The starting design is an antibody Fv directed at a plasmid stabilization protein from the Parcubacteria group.

Target sequence: MTRIFFRPKALAGLGVAPRKYQLIINEAIRILEQGLFPPHTKKLEDSMDGYRTRVGRWRILFTLKSGEIEVVDIFLKKGKSDYKRRY

Starting design: VH: QVQLQQSGDDLVKPGASVKLSCKASGYTFTDHHIDWIKQRPGQGLEWIGRINPKSGTTYYNEIFKGKATLTVDISSSTAYIQLSSLSSEDSAVYFCARIIRLKQALGYWGQGTSVTVSS VL: DIQMTQSPASLSASVGETVTITCRTSGDSNGMMAWYQQKQGKSPQLLVYNAKSLLDGVPSRFSGSGSVTQYTLKISSLQPEDFGNYYCQHLNHESVTFGGGTKVEIK

Folding the sequences together gives this model.
């Protein structure tokens, strides 16, 4: 299984998400644990190891280093977002 | 070292069924899906489906639903594909394959099993 | 359900030439394109993953590029062992799609 770590702000973001999205986001995390990318996952060009997964208006930002994943942020996208600042 | 060793080639009659095996070694079998791919002579690669050995969850290419059934035996670290109601269109090489973790690509392949359907 | 169009279907080239193979997708594949080489009678072998990343042990004359809906595999200075079939591929947790293939033959 792939090791996954959560930054405090990612856990906080997950905690405030509606129940429906918590379930979908948790399923995306399980897919990452299996070594696969969830649907709507994109590598961010302005980050060397940064990725985002889209779930409706919600975003999961994570990094991939040495076969391990760090979930940097989980948030509701309300307009244009600068993902770089969240890392 | 990850290895996928497939069963030997089969010659079968139309209308019969065949069950092909893919024995995995070099990793924890329940940690990774197994994919199956068909290749007819002189033709390209066609994805059949995927199975999660831990949960038994399967995903199929729509065109293979009703034709292919994917199963596993965890105790022997072996994945199986059963092909039913065989016809000449089923004559092909069948591969099992596994992703490289987090690379979104099939990096480990079995050697392939040739199935020939003849009357 | 991403549809993939790989071109050309075949090409002829001499040792030392540079060739390019293209894969176009019906929708954004998010940079998750892989490329495989298959020699006659053998299993496919992964060359490139995530559009641009070379698998360890693959010669540097192979390179991948592209994004969104158009991806290329470039083979610089072809060697005798490079002749064979090439496939692009996209996958996610539910499905795998292959391009139609490109046969690279010696001229």
């Amino acid at each position: 299984m792939t090791r996954i770590f959560f930054r405090p702000k990612a856990l906080a973001g997950l905690g405030v998400a509606p129940r429906k999205y918590q379930l979908i986001i948790n399923e995306a995390i399980r897919i990452l644990e299996q070594g696969l990318f969830p649907p709507h996952t994109k590598k961010l060009e302005d980050s060397m190891d940064g990725y985002r997964t889209r779930v409706g208006r919600w975003r999961i930002l994570f990094t991939l280093k040495s076969g391990e994943i760090e979930v940097v942020d989980i948030f509701l996208k309300k307009g244009k977002s600068d993902y770089k600042r969240r890392y | 070292q990850v290895q996928l060793q497939q069963s030997g080639d089969d010659l079968v009659k139309p209308g019969a069924s065949v069950k092909l095996s893919c024995k995995a070694s070099g990793y924890t079998f329940t940690d990774h899906h197994i994919d199956w791919i068909k290749q007819r002579p002189g033709q390209g690669l066609e994805w059949i489906g995927r199975i999660n050995p831990k949960s038994g969850t399967t995903y199929y290419n729509e065109i293979f639903k009703g034709k292919a059934t994917l199963t596993v035996d965890i105790s022997s670290s072996t994945a199986y594909i059963q092909l039913s109601s065989l016809s000449s269109e089923d004559s092909a090489v069948y591969f099992c394959a596994r992703i490289i973790r987090l690379k979104q690509a099939l990096g480990y392949w079995g050697q392939g099993t040739s199935v020939t359907v003849s009357s | 359900d991403i549809q993939m169009t790989q071109s050309p279907a075949s090409l002829s080239a001499s040792v030392g030439e540079t060739v390019t193979i293209t894969c176009r997708t019906s929708g954004d594949s998010n940079g998750m394109m892989a490329w495989y080489q298959q020699k006659q009678g053998k299993s496919p072998q992964l060359l490139v993953y995530n559009a641009k990343s070379l698998l360890d042990g693959v010669p540097s004359r192979f390179s991948g590029s592209g994004s969104v809906t158009q991806y290329t595999l470039k083979i610089s200075s072809l060697q005798p062992e490079d002749f064979g079939n090439y496939y692009c591929q996209h996958l996610n947790h539910e499905s795998v799609t292959f391009g139609g293939g490109t046969k690279v033959e010696i001229k």

All structures and binding effects described here are computed, not measured. Numbering runs sequentially along each chain. Binder residues are marked VH or VL, and unmarked residues belong to the target.

The design sits over the end of a target helix and the loop that follows, G35 to H40. CDR-H3 makes much of the contact: VH L102 lies among F37, L64 and I69, flanked by VH R101 near the target's N-terminus and VH Q104 along the loop. VH H33 meets Q34, VL H93 rests on I31, L36 and P39, and CDR-L1 reaches F37, T41 and K42.

## Round 1: VH 52, VH 104 and VL 50

The changes are VH N52→R, VH Q104→D and VL N50→P. VH Q104 packs against L36 and F37 and hydrogen-bonds to the backbone of G35 and F37, while VH N52 only grazes Q34 and VL N50 grazes Y51.

The variant is predicted to bind far more weakly, and it has no reliable placement on the target. Aspartate cannot donate hydrogen bonds as an amide does, which may matter, though either other change could be responsible.

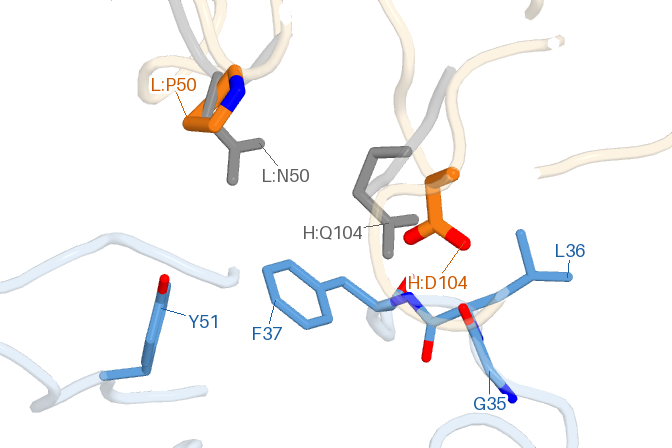
VH Q104→D and VL N50→P, laid onto the earlier pose near G35, L36, F37 and Y51, with old side chains gray, new ones orange and target residues blue. Throughout, dashed lines are the polar contacts of just the one model drawn; the text goes by what most predictions agree on, which may be fewer bonds.

## Round 2: VH 102 and VL 93

VH L102→Y is paired with VL H93→F. The leucine touches T2, G35, F37, L64, G67 and I69 and shares a backbone hydrogen bond with G35. The histidine lies on I31, L36 and P39.

The pair scores above the start and becomes the working design. VH Y102 keeps most of the leucine's contacts and also reaches L32, hydrogen-bonding to its backbone. VL F93 stays on I31 and L36. A ring with a polar tip plausibly suits a hydrophobic pocket with exposed backbone, but the gain belongs to both changes together.

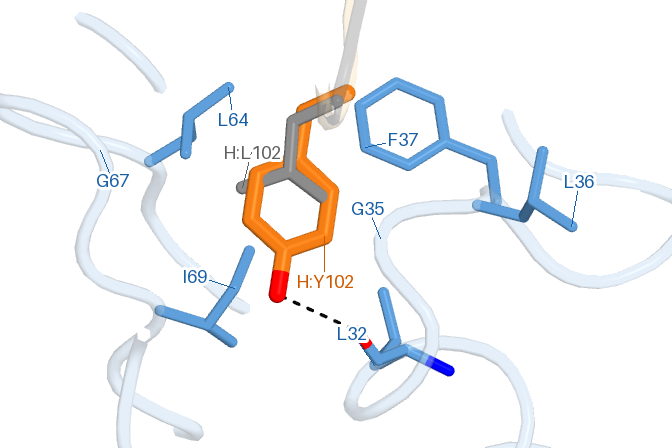
VH L102→Y among L32, G35, F37, L64 and I69.

## Round 3: VH 52 and VL 30

Aspartate enters twice, as VH N52→D and VL N30→D. The first asparagine brushes Q34, and the second rests against T41 and K42.

Predicted binding is about the same, so the working design stays. VH D52 still brushes Q34, VL D30 only skims H40, T41 and K42, and VH H33 loses Q34. A negative charge near K42 seems to bring no net benefit.

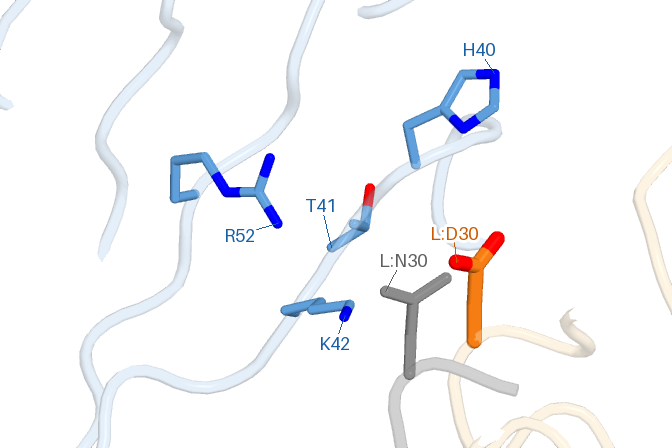
VL N30→D beside H40, T41 and K42.

## Round 4: VH 101 and VH 104

VH R101→K and VH Q104→N shorten two CDR-H3 side chains. The arginine touches G35 and hydrogen-bonds to the E33 backbone. The glutamine packs on F37 and bonds to its backbone.

These changes are predicted to improve binding, and both are carried forward. The pose shifts: VH K101 now bonds to the M1 backbone, and VH N104 keeps the F37 bond while also touching L36. VH D31 and VH H33 gain contact with M1, and VH Y102 bonds to T2. The shorter side chains may let the binder settle against the target's N-terminus.

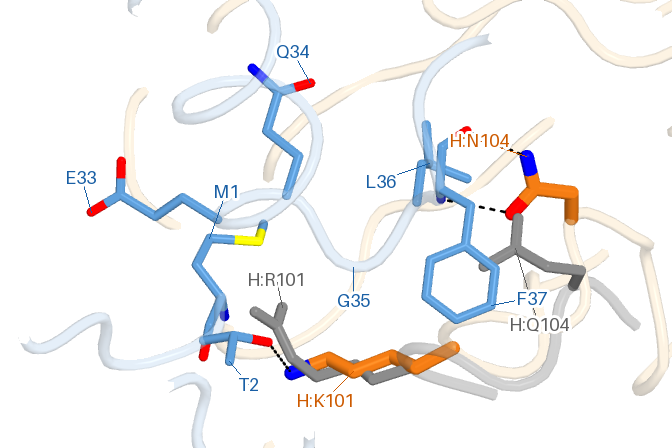
VH R101→K and VH Q104→N with M1, T2, E33, G35, L36 and F37.

## Round 5: VH 52 and VH 102

This round combines VH N52→D with VH Y102→F. The asparagine now lies against M1, and the tyrosine fills its pocket while hydrogen-bonding to T2 and the L32 backbone.

The result scores far below the working design. VH D52 still meets M1, but VH F102 lacks both side-chain bonds, and the binder also loses its bonds to M1 and the one from VH N104 to F37. The missing hydroxyl is a likely cause, although the aspartate could contribute in this pose.

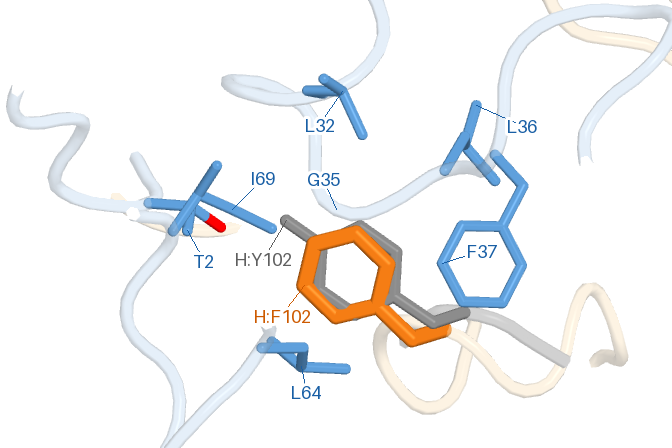
VH Y102→F near T2, L32, F37, L64 and I69.

## Round 6: VH 101 and VL 32

VH K101→R comes with VL M32→I. The lysine bonds to the M1 backbone and touches G35, and the methionine covers F37 and P39.

Binding is predicted to be much weaker. VH R101 keeps G35 but not the M1 bond, and VL I32 hardly reaches F37. A branched isoleucine may be unable to follow the loop as methionine does, but the two losses cannot be separated.

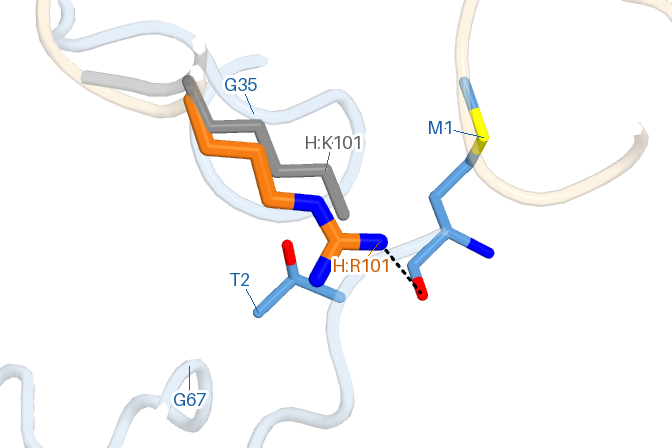
VH K101→R near M1, T2 and G35.

## Round 7: VH 31, VH 103 and VL 50

The changes are VH D31→S, VH K103→Y and VL N50→Q. Of the old residues, only the aspartate has a steady contact, a backbone-to-backbone hydrogen bond with M1.

The variant scores level with the working design and is not kept. VH S31 makes the same bond, which needs no particular side chain. VH Y103 finds no lasting partner and VL Q50 just grazes F37. New contacts from VH H33 to Q34 and VH I99 to G35 bring no evident gain.

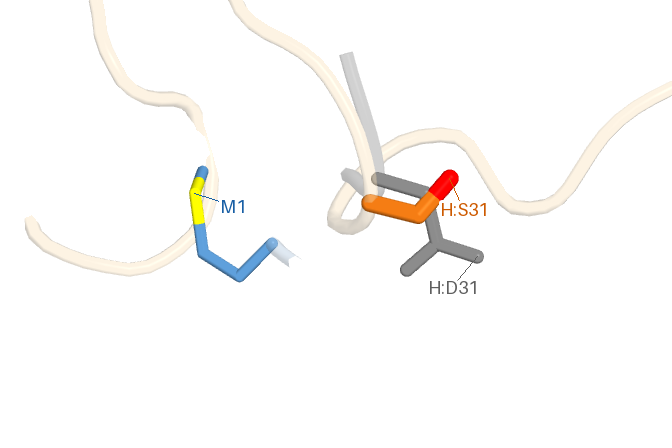
VH D31→S next to M1.

## Round 8: VH 102 and VL 93

VH Y102→W enlarges the pocket residue, which bonds to T2 and L32, while VL F93→I replaces a ring resting on I31.

Together they are predicted to impair binding severely. VH W102 touches the same residues as tyrosine but makes neither side-chain bond, and VH K101 loses its M1 bond. VL I93 spreads over R30, I31 and Q34. Filling the pocket is apparently not enough, though the VL change may share the cost.

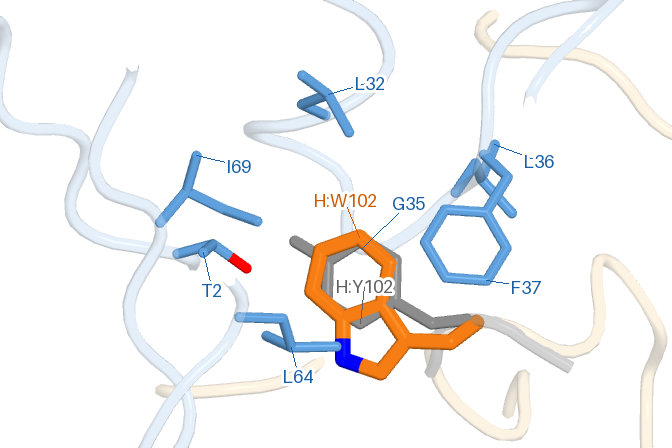
VH Y102→W among T2, L32, F37, L64 and I69.

## Round 9: VH 59, VH 101 and VH 104

Here VH Y59→L, VH K101→L and VH N104→Y are made together. The tyrosine is in slight contact with Q34, the lysine bonds to the M1 backbone, and the asparagine packs on L36 and F37 and bonds to the F37 backbone.

This variant scores far below the working design, with no trustworthy pose. Replacing both polar partners of the target backbone with bulky or nonpolar groups may unseat CDR-H3.

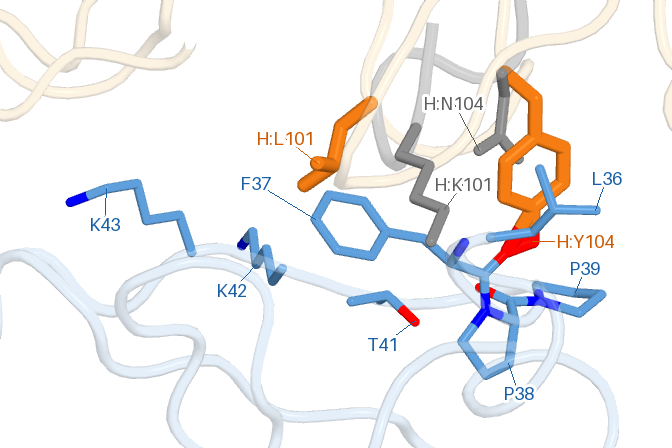
VH N104→Y and VH K101→L with L36, F37, P38 and P39.

## Round 10: VH 31, VH 33 and VL 93

The round brings VH D31→S, VH H33→L and VL F93→P. The aspartate's backbone bonds to M1, the histidine lies against M1 and Q34, and the phenylalanine touches I31.

The variant is predicted to bind more tightly and becomes the working design. VH L33 packs on Q34 and L36, and VL P93 keeps I31. VH S31 only brushes M1, as VH T30 takes over the backbone bond. VH I99 gains G35, and VH K101 exchanges its M1 bond for one to T2. Better hydrophobic cover of L36 or a stiffer CDR-L3 could explain the gain, but no change is isolated.

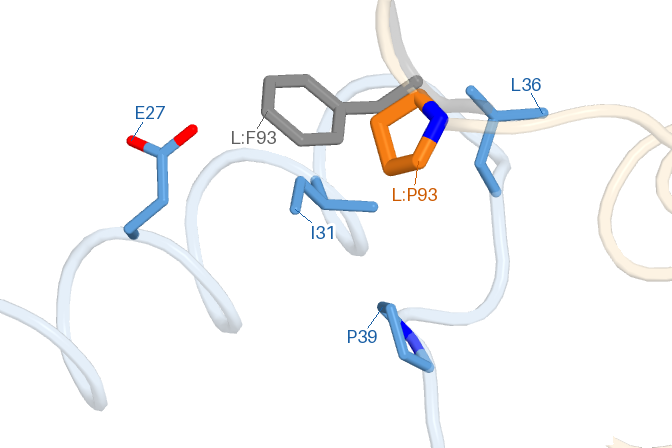
VL F93→P near E27, I31, L36 and P39.

## Round 11: VH 102 and VL 93

VH Y102→T and VL P93→L alter the pocket tyrosine, which reaches T2 and L32, and the proline lying on I31.

Predicted binding is far weaker. VH T102 keeps the G35 backbone bond but packs only on F37 and L64. VL L93 adds Q34 and L36, while other contacts rearrange and VH N104 loses its packing on F37. Threonine is probably too short to fill the pocket or bring its hydroxyl to L32.

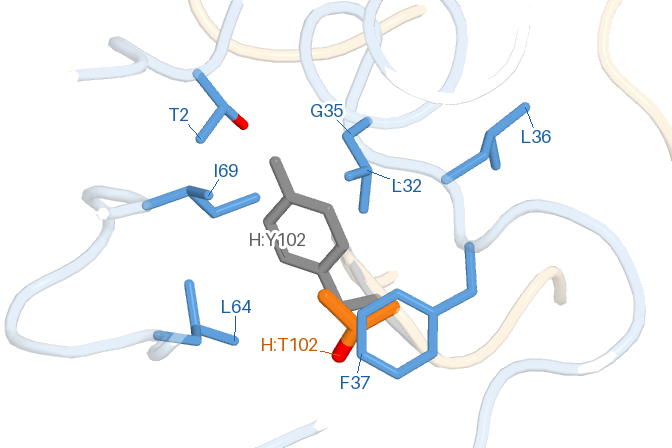
VH Y102→T near T2, L32, G35, F37 and L64.

## Round 12: VH 31 and VH 104

VH S31→D accompanies VH N104→Y. The serine is at the fringe of M1, and the asparagine sits on L36 and F37, bonded to the F37 backbone.

The pair scores below the working design. VH D31 gains a bond to the M1 backbone, but VH Y104 retains only packing on F37. VH I99, VL N30 and VL L91 also lose contacts along the target loop. The large ring may hold that loop away from the binder.

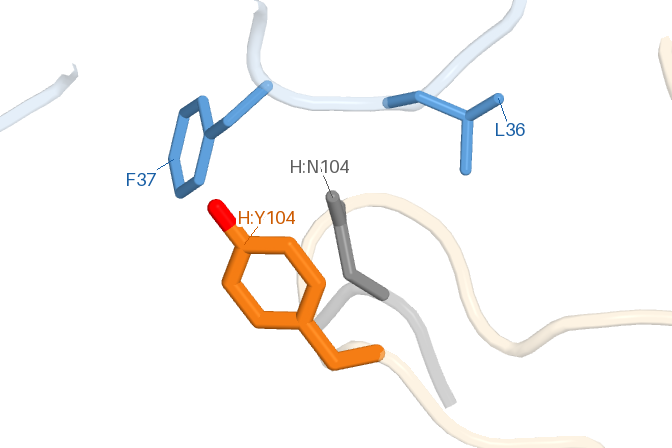
VH N104→Y beside L36 and F37.

## Round 13: VH 59, VH 101 and VH 102

The changes are VH Y59→W, VH K101→E and VH Y102→Q. VH Y59 now hydrogen-bonds to R30 and Q34, VH K101 bonds to T2, and VH Y102 occupies the pocket.

They are predicted to impair binding greatly, and no dependable pose emerges. Reversing a charge and losing the pocket's aromatic ring could each be costly, but there are no contacts to tell the causes apart.

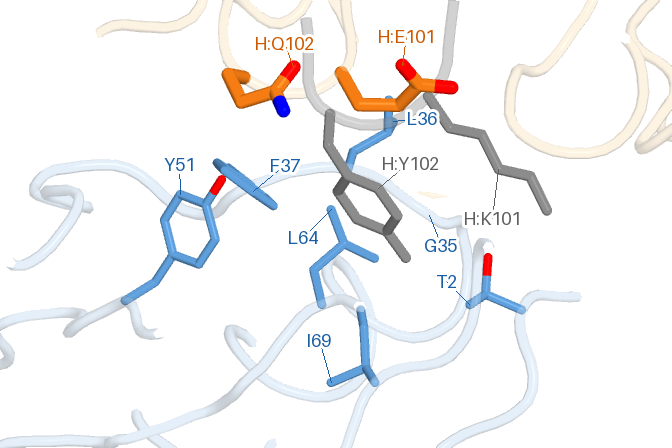
VH Y102→Q and VH K101→E with T2, G35, F37, L64 and I69.

## Round 14: VH 50 and VH 102

VH R50→K changes a residue that just touches L36, and VH Y102→I changes the one lodged among L32, F37, L64 and I69.

The variant scores far below the working design and cannot be placed with confidence. Isoleucine offers hydrophobic surface without tyrosine's reach or hydroxyl. Since leucine did hold a pose here, branching near the backbone may also hurt, or the lysine may be responsible.

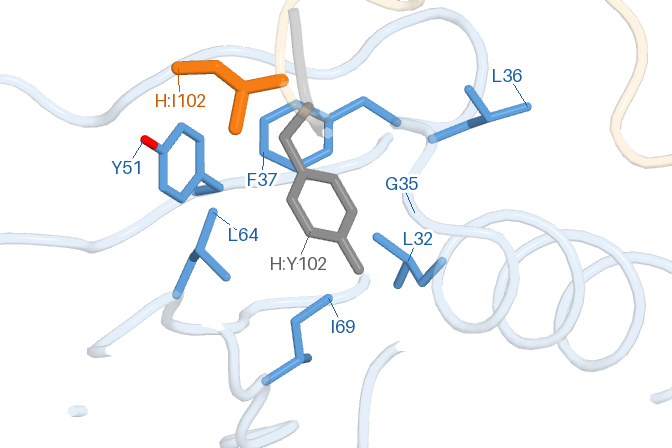
VH Y102→I near L32, G35, F37, L64 and I69.

## Round 15: VH 102 and VH 104

VH Y102→P and VH N104→G replace the residues that bond to the backbone of G35 and F37, respectively, and pack on L36 and F37.

Much weaker binding is predicted, again without a settled pose. Proline has no backbone NH and glycine has no side chain, so CDR-H3 probably loses both its shape and its hold on the loop.

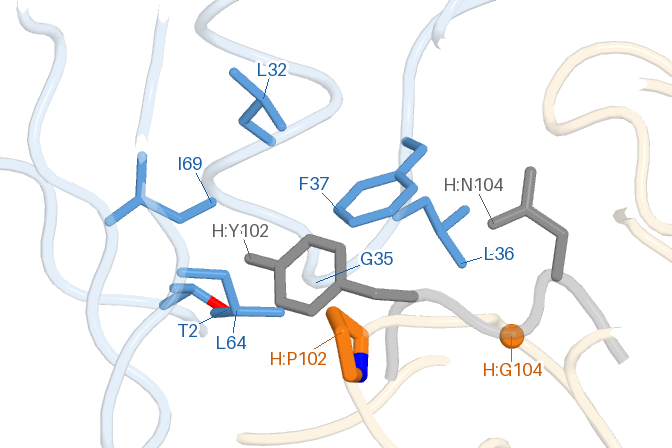
VH Y102→P and VH N104→G with G35, L36, F37 and L64.

## Round 16: VH 31, VH 102 and VH 104

This round makes VH S31→Q, VH Y102→N and VH N104→Q. The serine skims M1, the tyrosine spans the pocket from T2 to F37, and the asparagine bonds to the F37 backbone.

The variant is predicted to bind far more weakly. VH Q31 bonds to M1 in place of VH T30, and VH Q104 bonds to the G35 and F37 backbone. VH N102 keeps the T2 and G35 bonds but packs only on G35 and L64. Hydrogen bonds seemingly cannot make up for a largely vacated pocket.

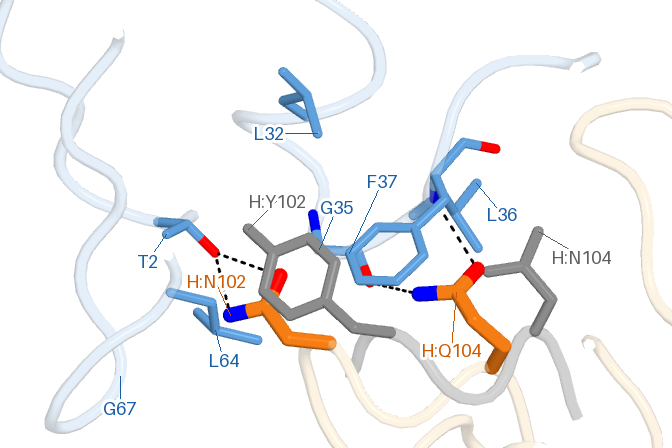
VH Y102→N and VH N104→Q with T2, G35, L36, F37 and L64.

## Round 17: VH 30, VH 59 and VL 93

The changes are VH T30→V, VH Y59→D and VL P93→K. The threonine's backbone bonds to M1, the tyrosine bonds to R30 and Q34, and the proline rests on I31.

Predicted binding is essentially unchanged, and the working design stands. VH V30 keeps the backbone bond, and VH S31 adds another to M1. VH D59 has no steady contact and VL K93 only brushes P39. The lost contacts are either dispensable or offset by the gain at M1.

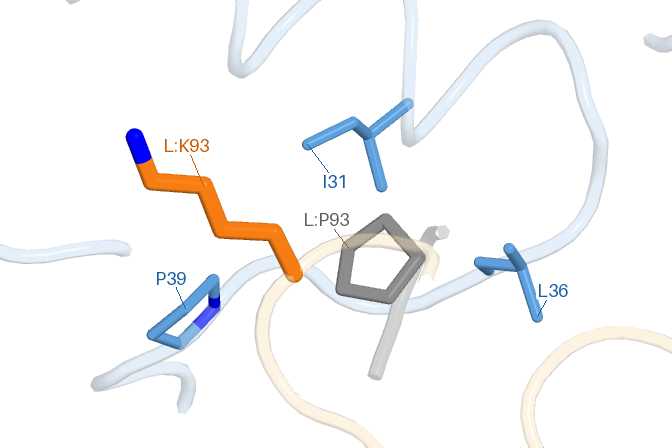
VL P93→K near I31, L36 and P39.

## Round 18: VH 101 and VH 102

VH K101→R is combined with VH Y102→F. The lysine touches G35 and bonds to T2, and the tyrosine bonds to T2 and the L32 backbone.

The pair scores below the working design. VH R101 bonds to T2 and packs on M1. VH F102 preserves all the tyrosine's packing but neither side-chain bond, while VH T30 loses its M1 bond and VH I99 loses G35. This again suggests a role for the hydroxyl, although the arginine may contribute.

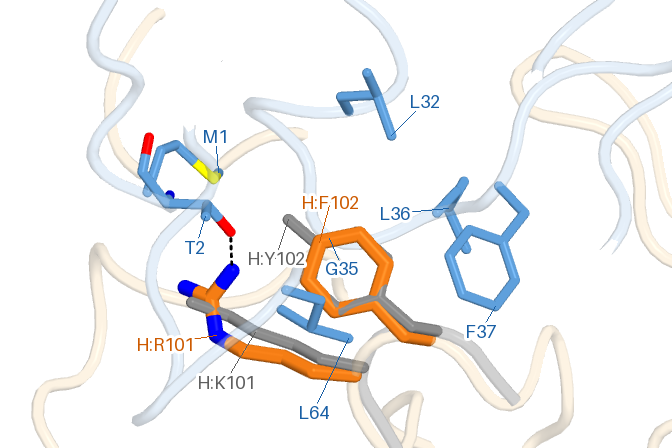
VH Y102→F and VH K101→R with M1, T2, L32, G35 and F37.

## The final design and what the target wants

The best design is the one from round 10. It carries VH D31→S, VH H33→L, VH R101→K, VH L102→Y, VH Q104→N and VL H93→P. It scores far above the start, and its interface is predicted with confidence.

Final design: VH: QVQLQQSGDDLVKPGASVKLSCKASGYTFTSHLIDWIKQRPGQGLEWIGRINPKSGTTYYNEIFKGKATLTVDISSSTAYIQLSSLSSEDSAVYFCARIIKYKNALGYWGQGTSVTVSS VL: DIQMTQSPASLSASVGETVTITCRTSGDSNGMMAWYQQKQGKSPQLLVYNAKSLLDGVPSRFSGSGSVTQYTLKISSLQPEDFGNYYCQHLNPESVTFGGGTKVEIK

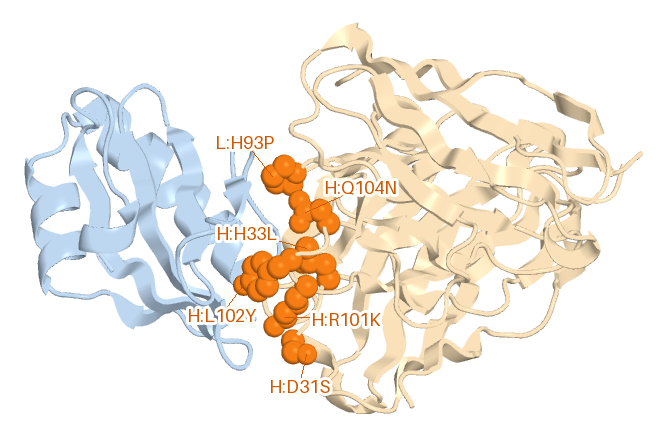
The whole final complex, with the target pale blue, the binder pale orange and side chains that differ from the start as orange spheres.

The predictions favor a binder centered on the G35–F37 loop and the pocket lined by L32, F37, L64 and I69. Tyrosine at VH 102 suits it best, combining hydrophobic packing with hydrogen bonds to T2 and the backbone of L32 and G35. Every variant replacing that tyrosine scores lower, though each also carries other changes.

On either side, the predictions favor lysine at VH 101, facing the N-terminus, and a small amide at VH 104, facing the F37 backbone. Nonpolar side chains cover the rest of the loop: VH L33, VH I99 and VL L91 on L36, and VL M32 on F37. VH 30 and VH 31 meet M1 mainly through backbone and appear tolerant, while the contacts of VH Y59 and VL P93 seem replaceable.

The things to avoid, by these predictions, are a VH 102 side chain that gives up either the ring or the hydroxyl, a bulky, acidic or absent side chain at VH 104, and an acidic or nonpolar one at VH 101.